Side-chain swaps in a nanobody against an ester cyclase

The target is an ester cyclase from Caldilineaceae, with this sequence: MSIERTRTVMNRYWSADHGDVSMLADDVVFTLMPTGQESHGPEAVLNTLNEFYRAAFDAGVEPRMTIFDDGHAVFEGTFVGRHVGEFAGIPATGKTVHVPICIIYDVEDEQIKRARVYFELPVLMQQLTATTLPV

The starting nanobody, numbered sequentially along its chain, is: QVQLVESGGGLVQAGGSLRLSCAASGFTRRPFKMYWYRQAPGKEREWVAAIFVSTGVAEYADSVKGRFTISRDNAKNTVYLQMNSLKPEDTAVYYCYVYSKGDYWGQGTQVTVSA

The two are predicted to dock like this:
Amino acid sequence: MSIERTRTVMNRYWSADHGDVSMLADDVVFTLMPTGQESHGPEAVLNTLNEFYRAAFDAGVEPRMTIFDDGHAVFEGTFVGRHVGEFAGIPATGKTVHVPICIIYDVEDEQIKRARVYFELPVLMQQLTATTLPV
Amino acid sequence: QVQLVESGGGLVQAGGSLRLSCAASGFTRRPFKMYWYRQAPGKEREWVAAIFVSTGVAEYADSVKGRFTISRDNAKNTVYLQMNSLKPEDTAVYYCYVYSKGDYWGQGTQVTVSA
Repeated sequence: MSIERTRTVMNRYWSADHGDVSMLADDVVFTLMPTGQESHGPEAVLNTLNEFYRAAFDAGVEPRMTIFDDGHAVFEGTFVGRHVGEFAGIPATGKTVHVPICIIYDVEDEQIKRARVYFELPVLMQQLTATTLPV
Repeated sequence: QVQLVESGGGLVQAGGSLRLSCAASGFTRRPFKMYWYRQAPGKEREWVAAIFVSTGVAEYADSVKGRFTISRDNAKNTVYLQMNSLKPEDTAVYYCYVYSKGDYWGQGTQVTVSA
């Protein structure tokens, strides 16, 4: 996979609304690295993405950087969302969270084969559960 | 229906400058990224620059870093490519591109850089 072909696949995937799974391999695996949770296949990946971006949070991503190599890509940005549904046993709080994320993608045969999603789970949980303290 | 219309191409001497514009319309949602590509005669279309619409962060191909600047005016839904220190190797048709539930390309604008 050339850098250019990798870029084309990833730019199409990232440019789609979070519900487009057409660029995912049939045997794709997304891993939430803080918990080790794996989503296998495009349907499971879509369900996980909908949980974060629509069901538990009404959310989007503020991009910071992308990096491409032959068959690999990195997306760095900030997950920004309002907590509108149950997440990790916590009922909706209405709080807005800002959580840095970094996602590493493996691309093979013009399709996304794997993604490893990194974020600091304690940062997310702190924003959902803590009272903001003045300095 | 997304429509992209490029303008600002022309003939310029090496070392000169041009500013390309891409007016975008018909989006139902703000696109994630907007892109400039170019295609020289006898070559495949190649990526030149991109801009994240939400943050304004820009990315460039190595061949144009330091010479080209991509920017966006959100109020006008217009993306610009400021091209400085132009070289004959920059001669190409320049295309604006976005993916939004499909690929959308502008018609292209010719840039010709004479020695």

None of these binders has been made or assayed, so every structure and every effect on binding is a prediction.

The first mutant carries T55N in CDR2 and is predicted to improve binding. The original threonine rests against the target's E62 and P63 and makes a hydrogen bond to the backbone of P63. Asparagine keeps that bond and the contact with P63, but no longer leans on E62. Its amide reaches farther than a threonine hydroxyl and may meet the backbone at a better angle. This mutant becomes the working design.

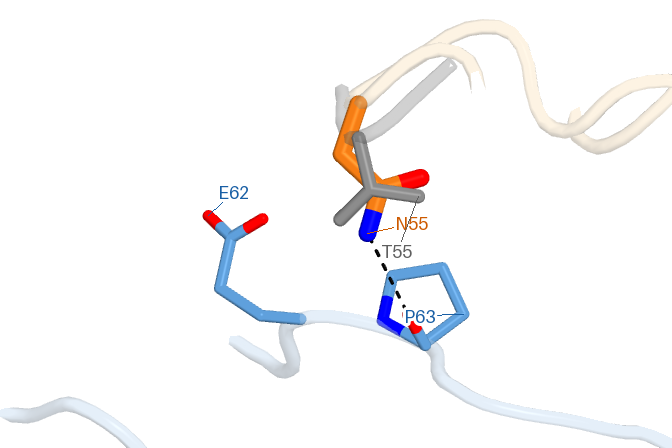
T55N beside the target's E62 and P63, with the old side chain in gray, the new one in orange and target residues in blue. These views use one predicted model apiece and draw its polar contacts as dashes; the discussion ignores those that don't recur across predictions.

With Y99G in CDR3, the nanobody is expected to be a weaker binder. The tyrosine lies against R12 and S15 on a target helix. Glycine has no side chain and offers only a backbone hydrogen bond to S15, while the binder's F52 picks up a contact with the target's M65. Apparently neither repays the loss of the ring, and glycine may also loosen the loop. Y99 stays.

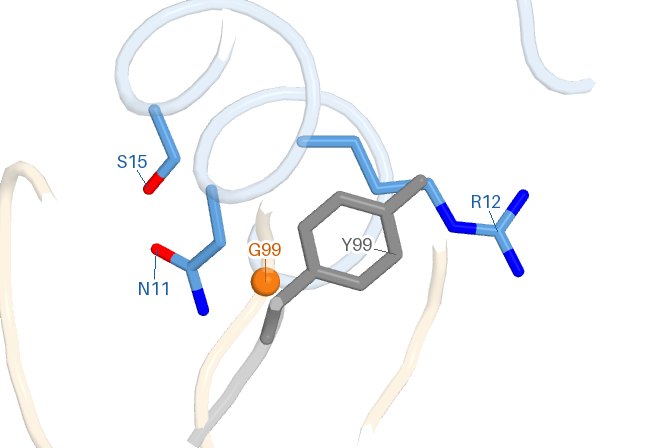
Y99G with the target's N11, R12 and S15.

A58G, in CDR2, is expected to give a stronger binder. Neither alanine nor glycine keeps a lasting contact with the target here, so the effect is presumably indirect. The binder's F52 now reaches the target's M65, and a more flexible backbone may help CDR2 settle. That same contact appears with Y99G, however, so it is not a sufficient explanation. The working design now carries T55N+A58G.

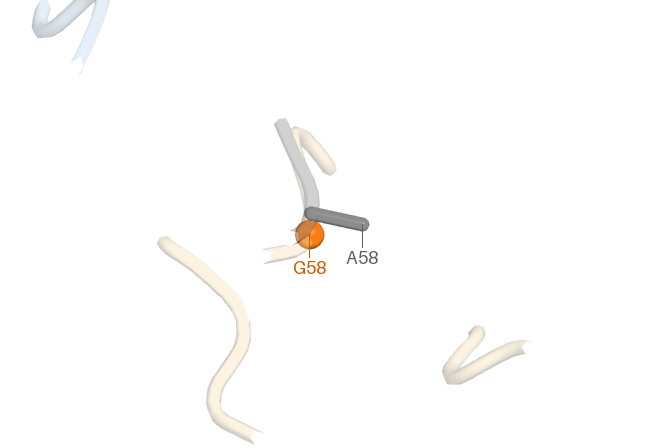
A58G, with no target residue near enough to be drawn.

The swap F32I, in CDR1, is predicted to impair binding severely. The phenylalanine sits against the target's W14 and S15, on the helix, and F75, on a strand, a patch that is largely aromatic. With isoleucine, the nanobody cannot be placed on the target with any confidence. Isoleucine is hydrophobic too, but it is shorter and branched, and probably cannot cover the patch as a flat ring does. The swap is dropped.

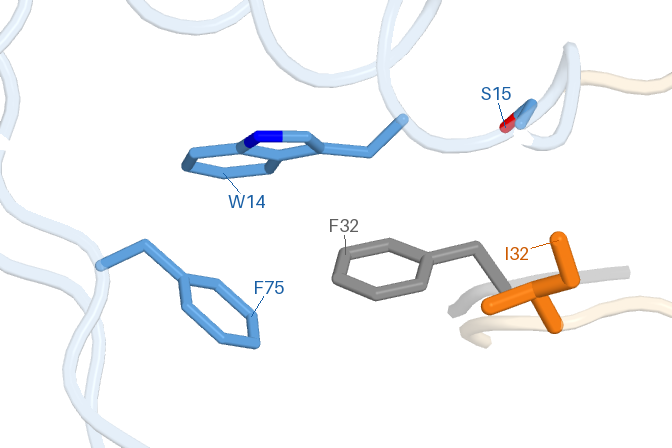
F32I next to the target's W14, S15 and F75.

F52L, in CDR2, is expected to make a much weaker binder. In the working design, F52 lies across P63, M65 and T66 of a target strand. The leucine mutant has no reliable modelled complex, so there are no new contacts to read. A reasonable inference is that this stretch of strand calls for a broad ring, and a smaller aliphatic group covers too little of it. F52 is kept.

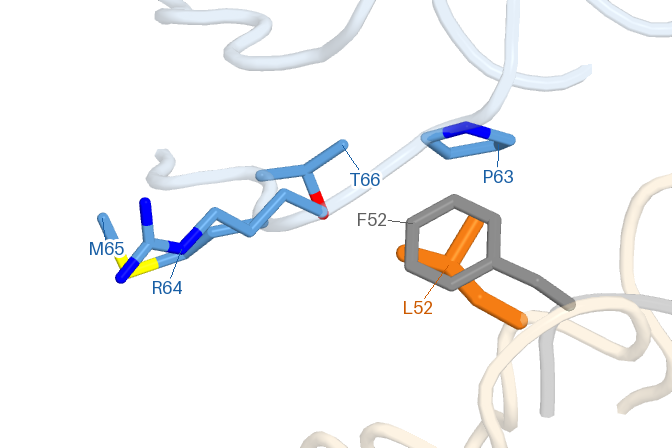
F52L along the target's P63, R64, M65 and T66.

Back in CDR1, F32L is predicted to impair binding greatly. Where phenylalanine meets the target's W14, S15 and F75, leucine leaves the whole docking arrangement uncertain. Leucine branches farther from the backbone than isoleucine, yet fares similarly. This suggests that the trouble lies in losing the ring's size and flatness, wherever the replacement branches. The working design is unchanged.

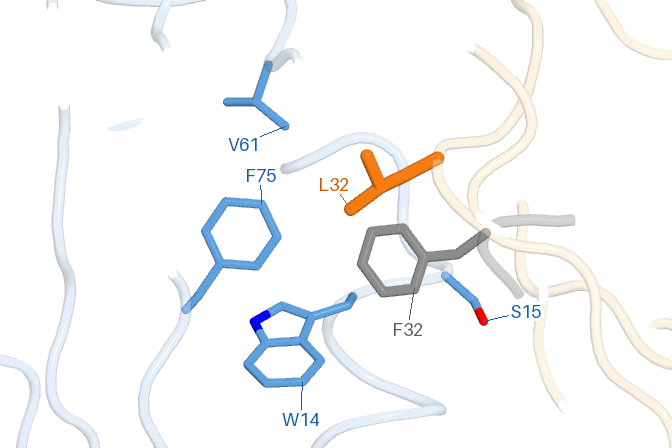
F32L among the target's W14, S15, V61 and F75.

The CDR2 mutant E59P is expected to be a far weaker binder. The glutamate forms hydrogen bonds with both the backbone and the side chain of the target's T66. With proline, no trustworthy binding mode emerges. Proline's side chain cannot make those bonds, and its ring removes a backbone NH and restricts the chain's shape. Either the lost bonds or a local distortion could be responsible. E59 remains.

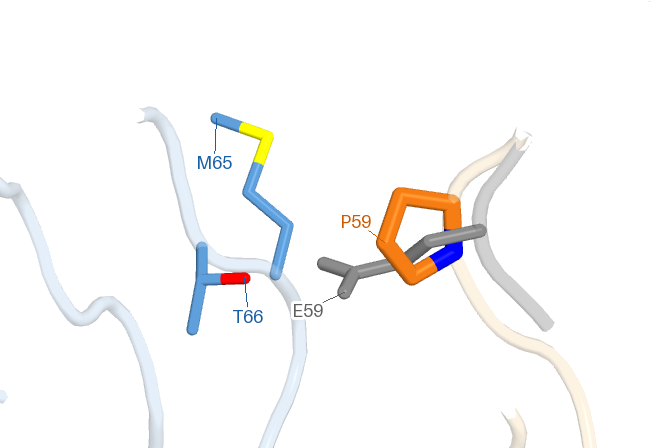
E59P laid onto the earlier design's pose, with the target's M65 and T66.

N55T restores the original threonine, now alongside G58, and is predicted to impair binding. Asparagine touches the target's P63 and bonds to its backbone, whereas threonine in this setting only rests against the target's E62. The binder's framework residue Y37 also loses its packing against the target's E4. Asparagine is thus favored over threonine with either alanine or glycine at binder position 58, and it stays in the working design.

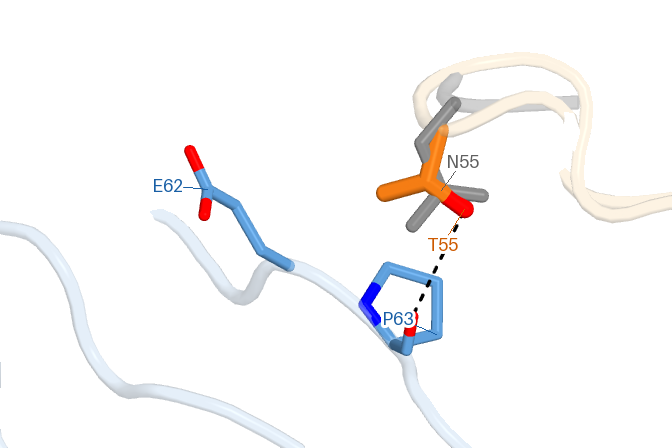
N55T beside the target's E62 and P63.

With F52K, the nanobody is expected to be a much weaker binder. The ring that covers the target's P63, M65 and T66 gives way to a flexible, positively charged chain, and the complex can no longer be modelled with confidence. Burying a charge means stripping water from it, which is probably a poor trade against proline and methionine. The swap is not kept.

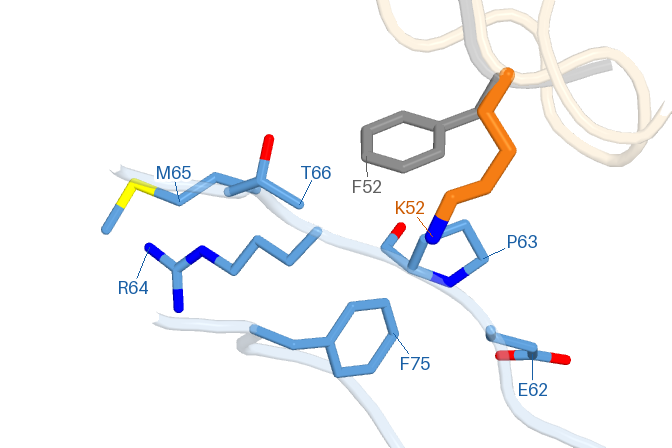
F52K laid onto the earlier design's pose, with the target's E62 through T66 and F75.

F52R is predicted to impair binding sharply as well. No dependable placement is found to replace the one in which phenylalanine meets the target's P63, M65 and T66. Arginine ends in a flat group that can sometimes stack like a ring, but that group is charged and strongly hydrated. Taken with lysine, it suggests that this site prefers a nonpolar partner, even with the target's acidic E62 nearby. Phenylalanine stays.

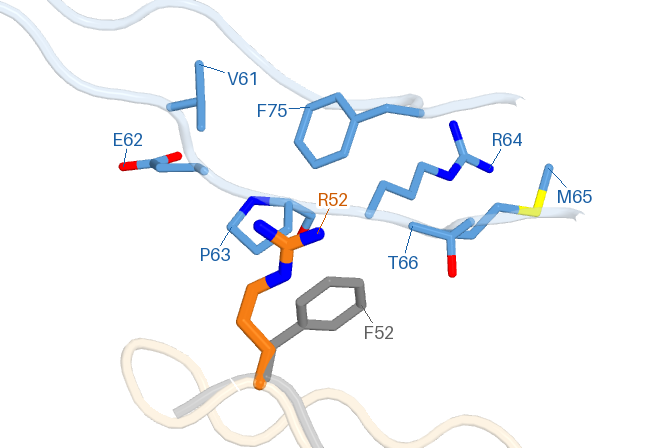
F52R laid onto the earlier design's pose, with the target's V61 through T66 and F75.

R29K, in CDR1, is predicted to leave binding about the same. Arginine forms a salt bridge with the target's D17, while lysine only grazes the target's S15, A16 and D17. Losing the bridge seems to cost little, perhaps because water competes for such a pair, or because lysine preserves the general charge attraction. With no clear gain, the working design keeps R29.

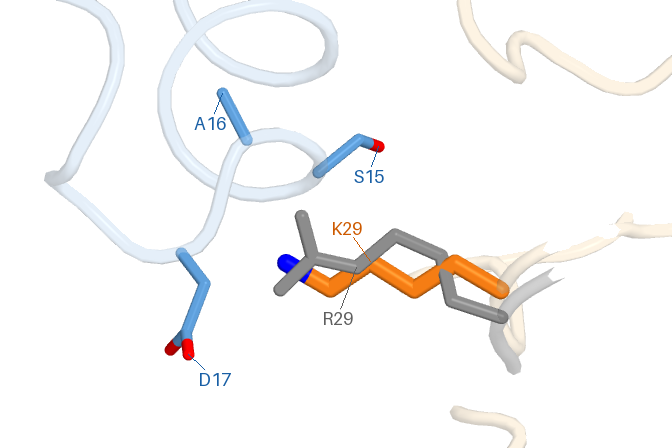
R29K near the target's S15, A16 and D17.

The mutant F52Y is expected to be a far weaker binder. Tyrosine adds only a hydroxyl to the ring that lies on the target's P63, M65 and T66, yet the nanobody's position becomes uncertain. The hydroxyl may lack room, or may be buried without a partner. Leucine is nonpolar and tyrosine is aromatic, but neither property alone seems to suffice here. F52 is retained.

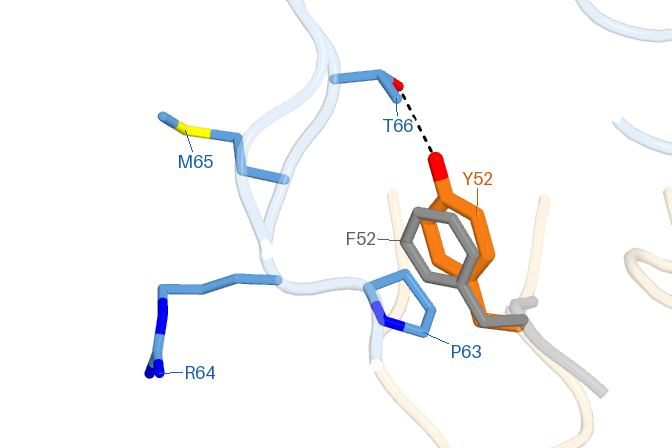
F52Y with the target's P63, R64, M65 and T66.

In CDR3, Y99E is predicted to impair binding by a wide margin. Tyrosine's steady partner in this comparison is the target's R12. Glutamate touches the target's T8, N11 and R12 and bonds through its own backbone to S15, but forms no salt bridge with R12. Elsewhere, the binder's R29 gains a contact with the target's A16, while the binder's Y37 loses its hydrogen bond and packing with the target's E4, and the binder's W47 leaves the target's R7. The new contacts apparently cannot make up for the missing ring and the lost framework contacts. Y99 is kept.

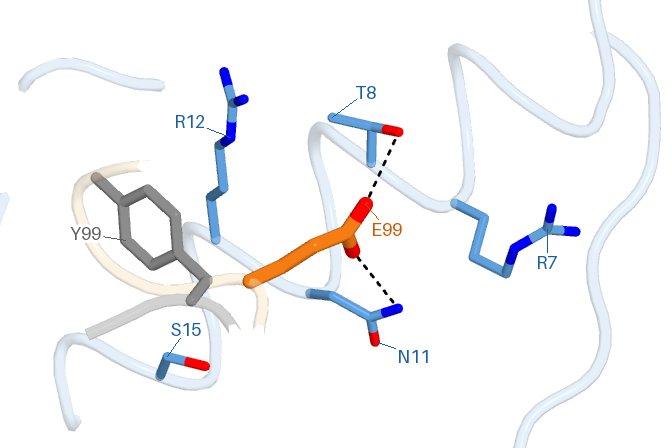
Y99E against the target's R7, T8, N11, R12 and S15.

N55L is expected to yield a much weaker binder. Leucine is close to asparagine in size and shape, but its side chain cannot form the hydrogen bond to the backbone of the target's P63, and the mutant has no convincing bound arrangement. Since threonine is less damaging, a small polar group seems to matter at this position. The working design holds on to N55.

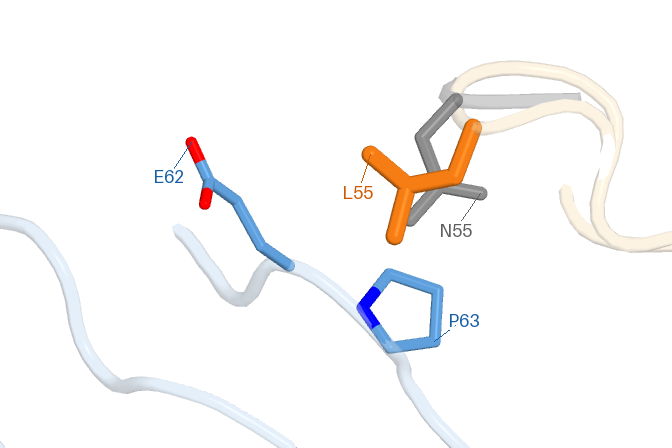
N55L next to the target's E62 and P63.

F32W, in CDR1, is predicted to improve binding. Tryptophan meets the same target residues as phenylalanine, namely W14, S15 and F75, and its larger ring system probably covers them more fully. That reading agrees with the results for the smaller, nonaromatic isoleucine and leucine. The binder's F52 loses its contact with the target's M65, which suggests that this contact is dispensable. The working design becomes F32W+T55N+A58G.

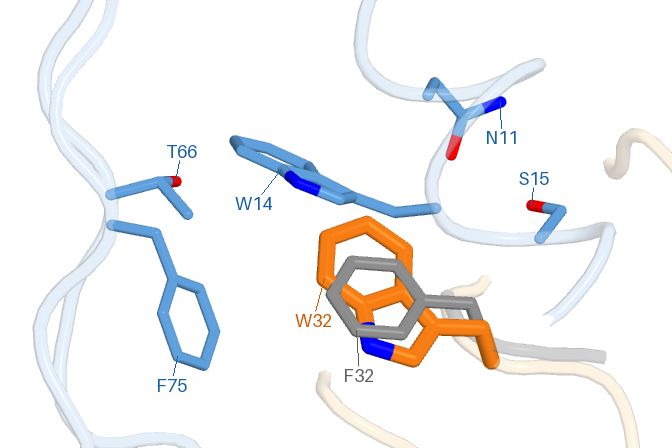
F32W among the target's N11, W14, S15, T66 and F75.

With Y97W in CDR3, the nanobody is expected to be a weaker binder. Tyrosine only brushes the target's N11, whereas tryptophan sits against it. The binder's R29 also gains a hydrogen bond to the backbone of the target's S15, and the binder's Y35 gains a contact with the target's R7. These added contacts do not explain the result, although the bulkier ring might strain its surroundings. Y97 stays.

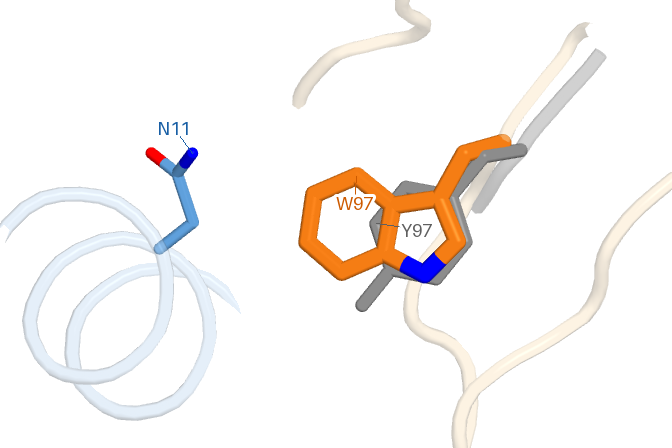
Y97W beside the target's N11.

The CDR1 swap K33A is predicted to make little difference to binding. Lysine forms a hydrogen bond with the target's T66, and alanine has no persistent contact. Meanwhile, the binder's S54 gains a hydrogen bond to the target's E62, and the binder's E59 settles against the target's T66. Either the lysine's bond is worth little or these adjustments offset its loss. The working design keeps K33.

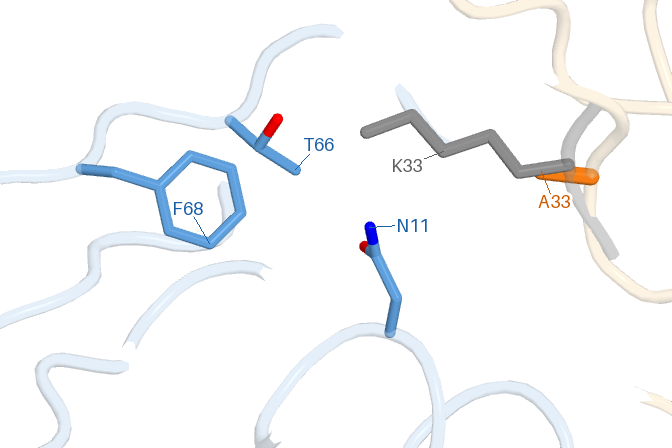
K33A with the target's N11, T66 and F68.

The best design overall is F32W+T55N+A58G, which has a confidently modelled interface and is expected to be a much stronger binder than the starting nanobody. Its sequence is: QVQLVESGGGLVQAGGSLRLSCAASGFTRRPWKMYWYRQAPGKEREWVAAIFVSNGVGEYADSVKGRFTISRDNAKNTVYLQMNSLKPEDTAVYYCYVYSKGDYWGQGTQVTVSA

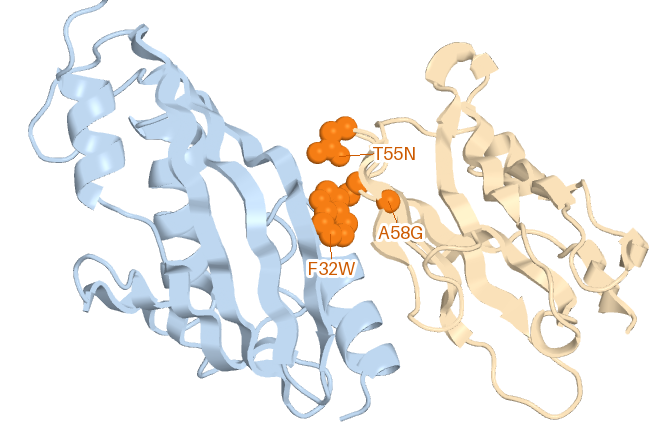
The whole final complex, with the target in pale blue, the binder in pale orange and the side chains that differ from the start as orange spheres.

Against this target, the predictions favor a binder built around aromatic side chains at positions 32 and 52. Position 32 needs a broad ring for the target's W14, S15 and F75, with tryptophan ahead of phenylalanine and both far ahead of leucine or isoleucine. Position 52 needs a plain nonpolar ring over the target's P63 and T66. Of the residues tried there, only phenylalanine serves, and leucine, tyrosine and the positive side chains are all strongly disfavored.

Along the same target strand, the predictions favor hydrogen bonds to the backbone, from the binder's N55 to the target's P63 and from the binder's E59 to the target's T66. Leucine at binder position 55 and proline at 59 are the swaps to avoid. Glycine is preferred to alanine at 58, apparently through an indirect effect.

On the target's helix, the favored binder keeps tyrosine at 99 against the target's R12 and S15, and avoids glycine or glutamate there. The binder's Y35, Y37 and W47 meet the target's N11, E4 and R7, respectively, and look worth preserving, although no swap tests them directly. Binder positions 29 and 33 tolerate lysine and alanine, respectively, while 97 does better as tyrosine than as tryptophan. Extra contacts alone are a poor guide to predicted binding, which seems to depend more on well-fitted rings and well-placed polar groups.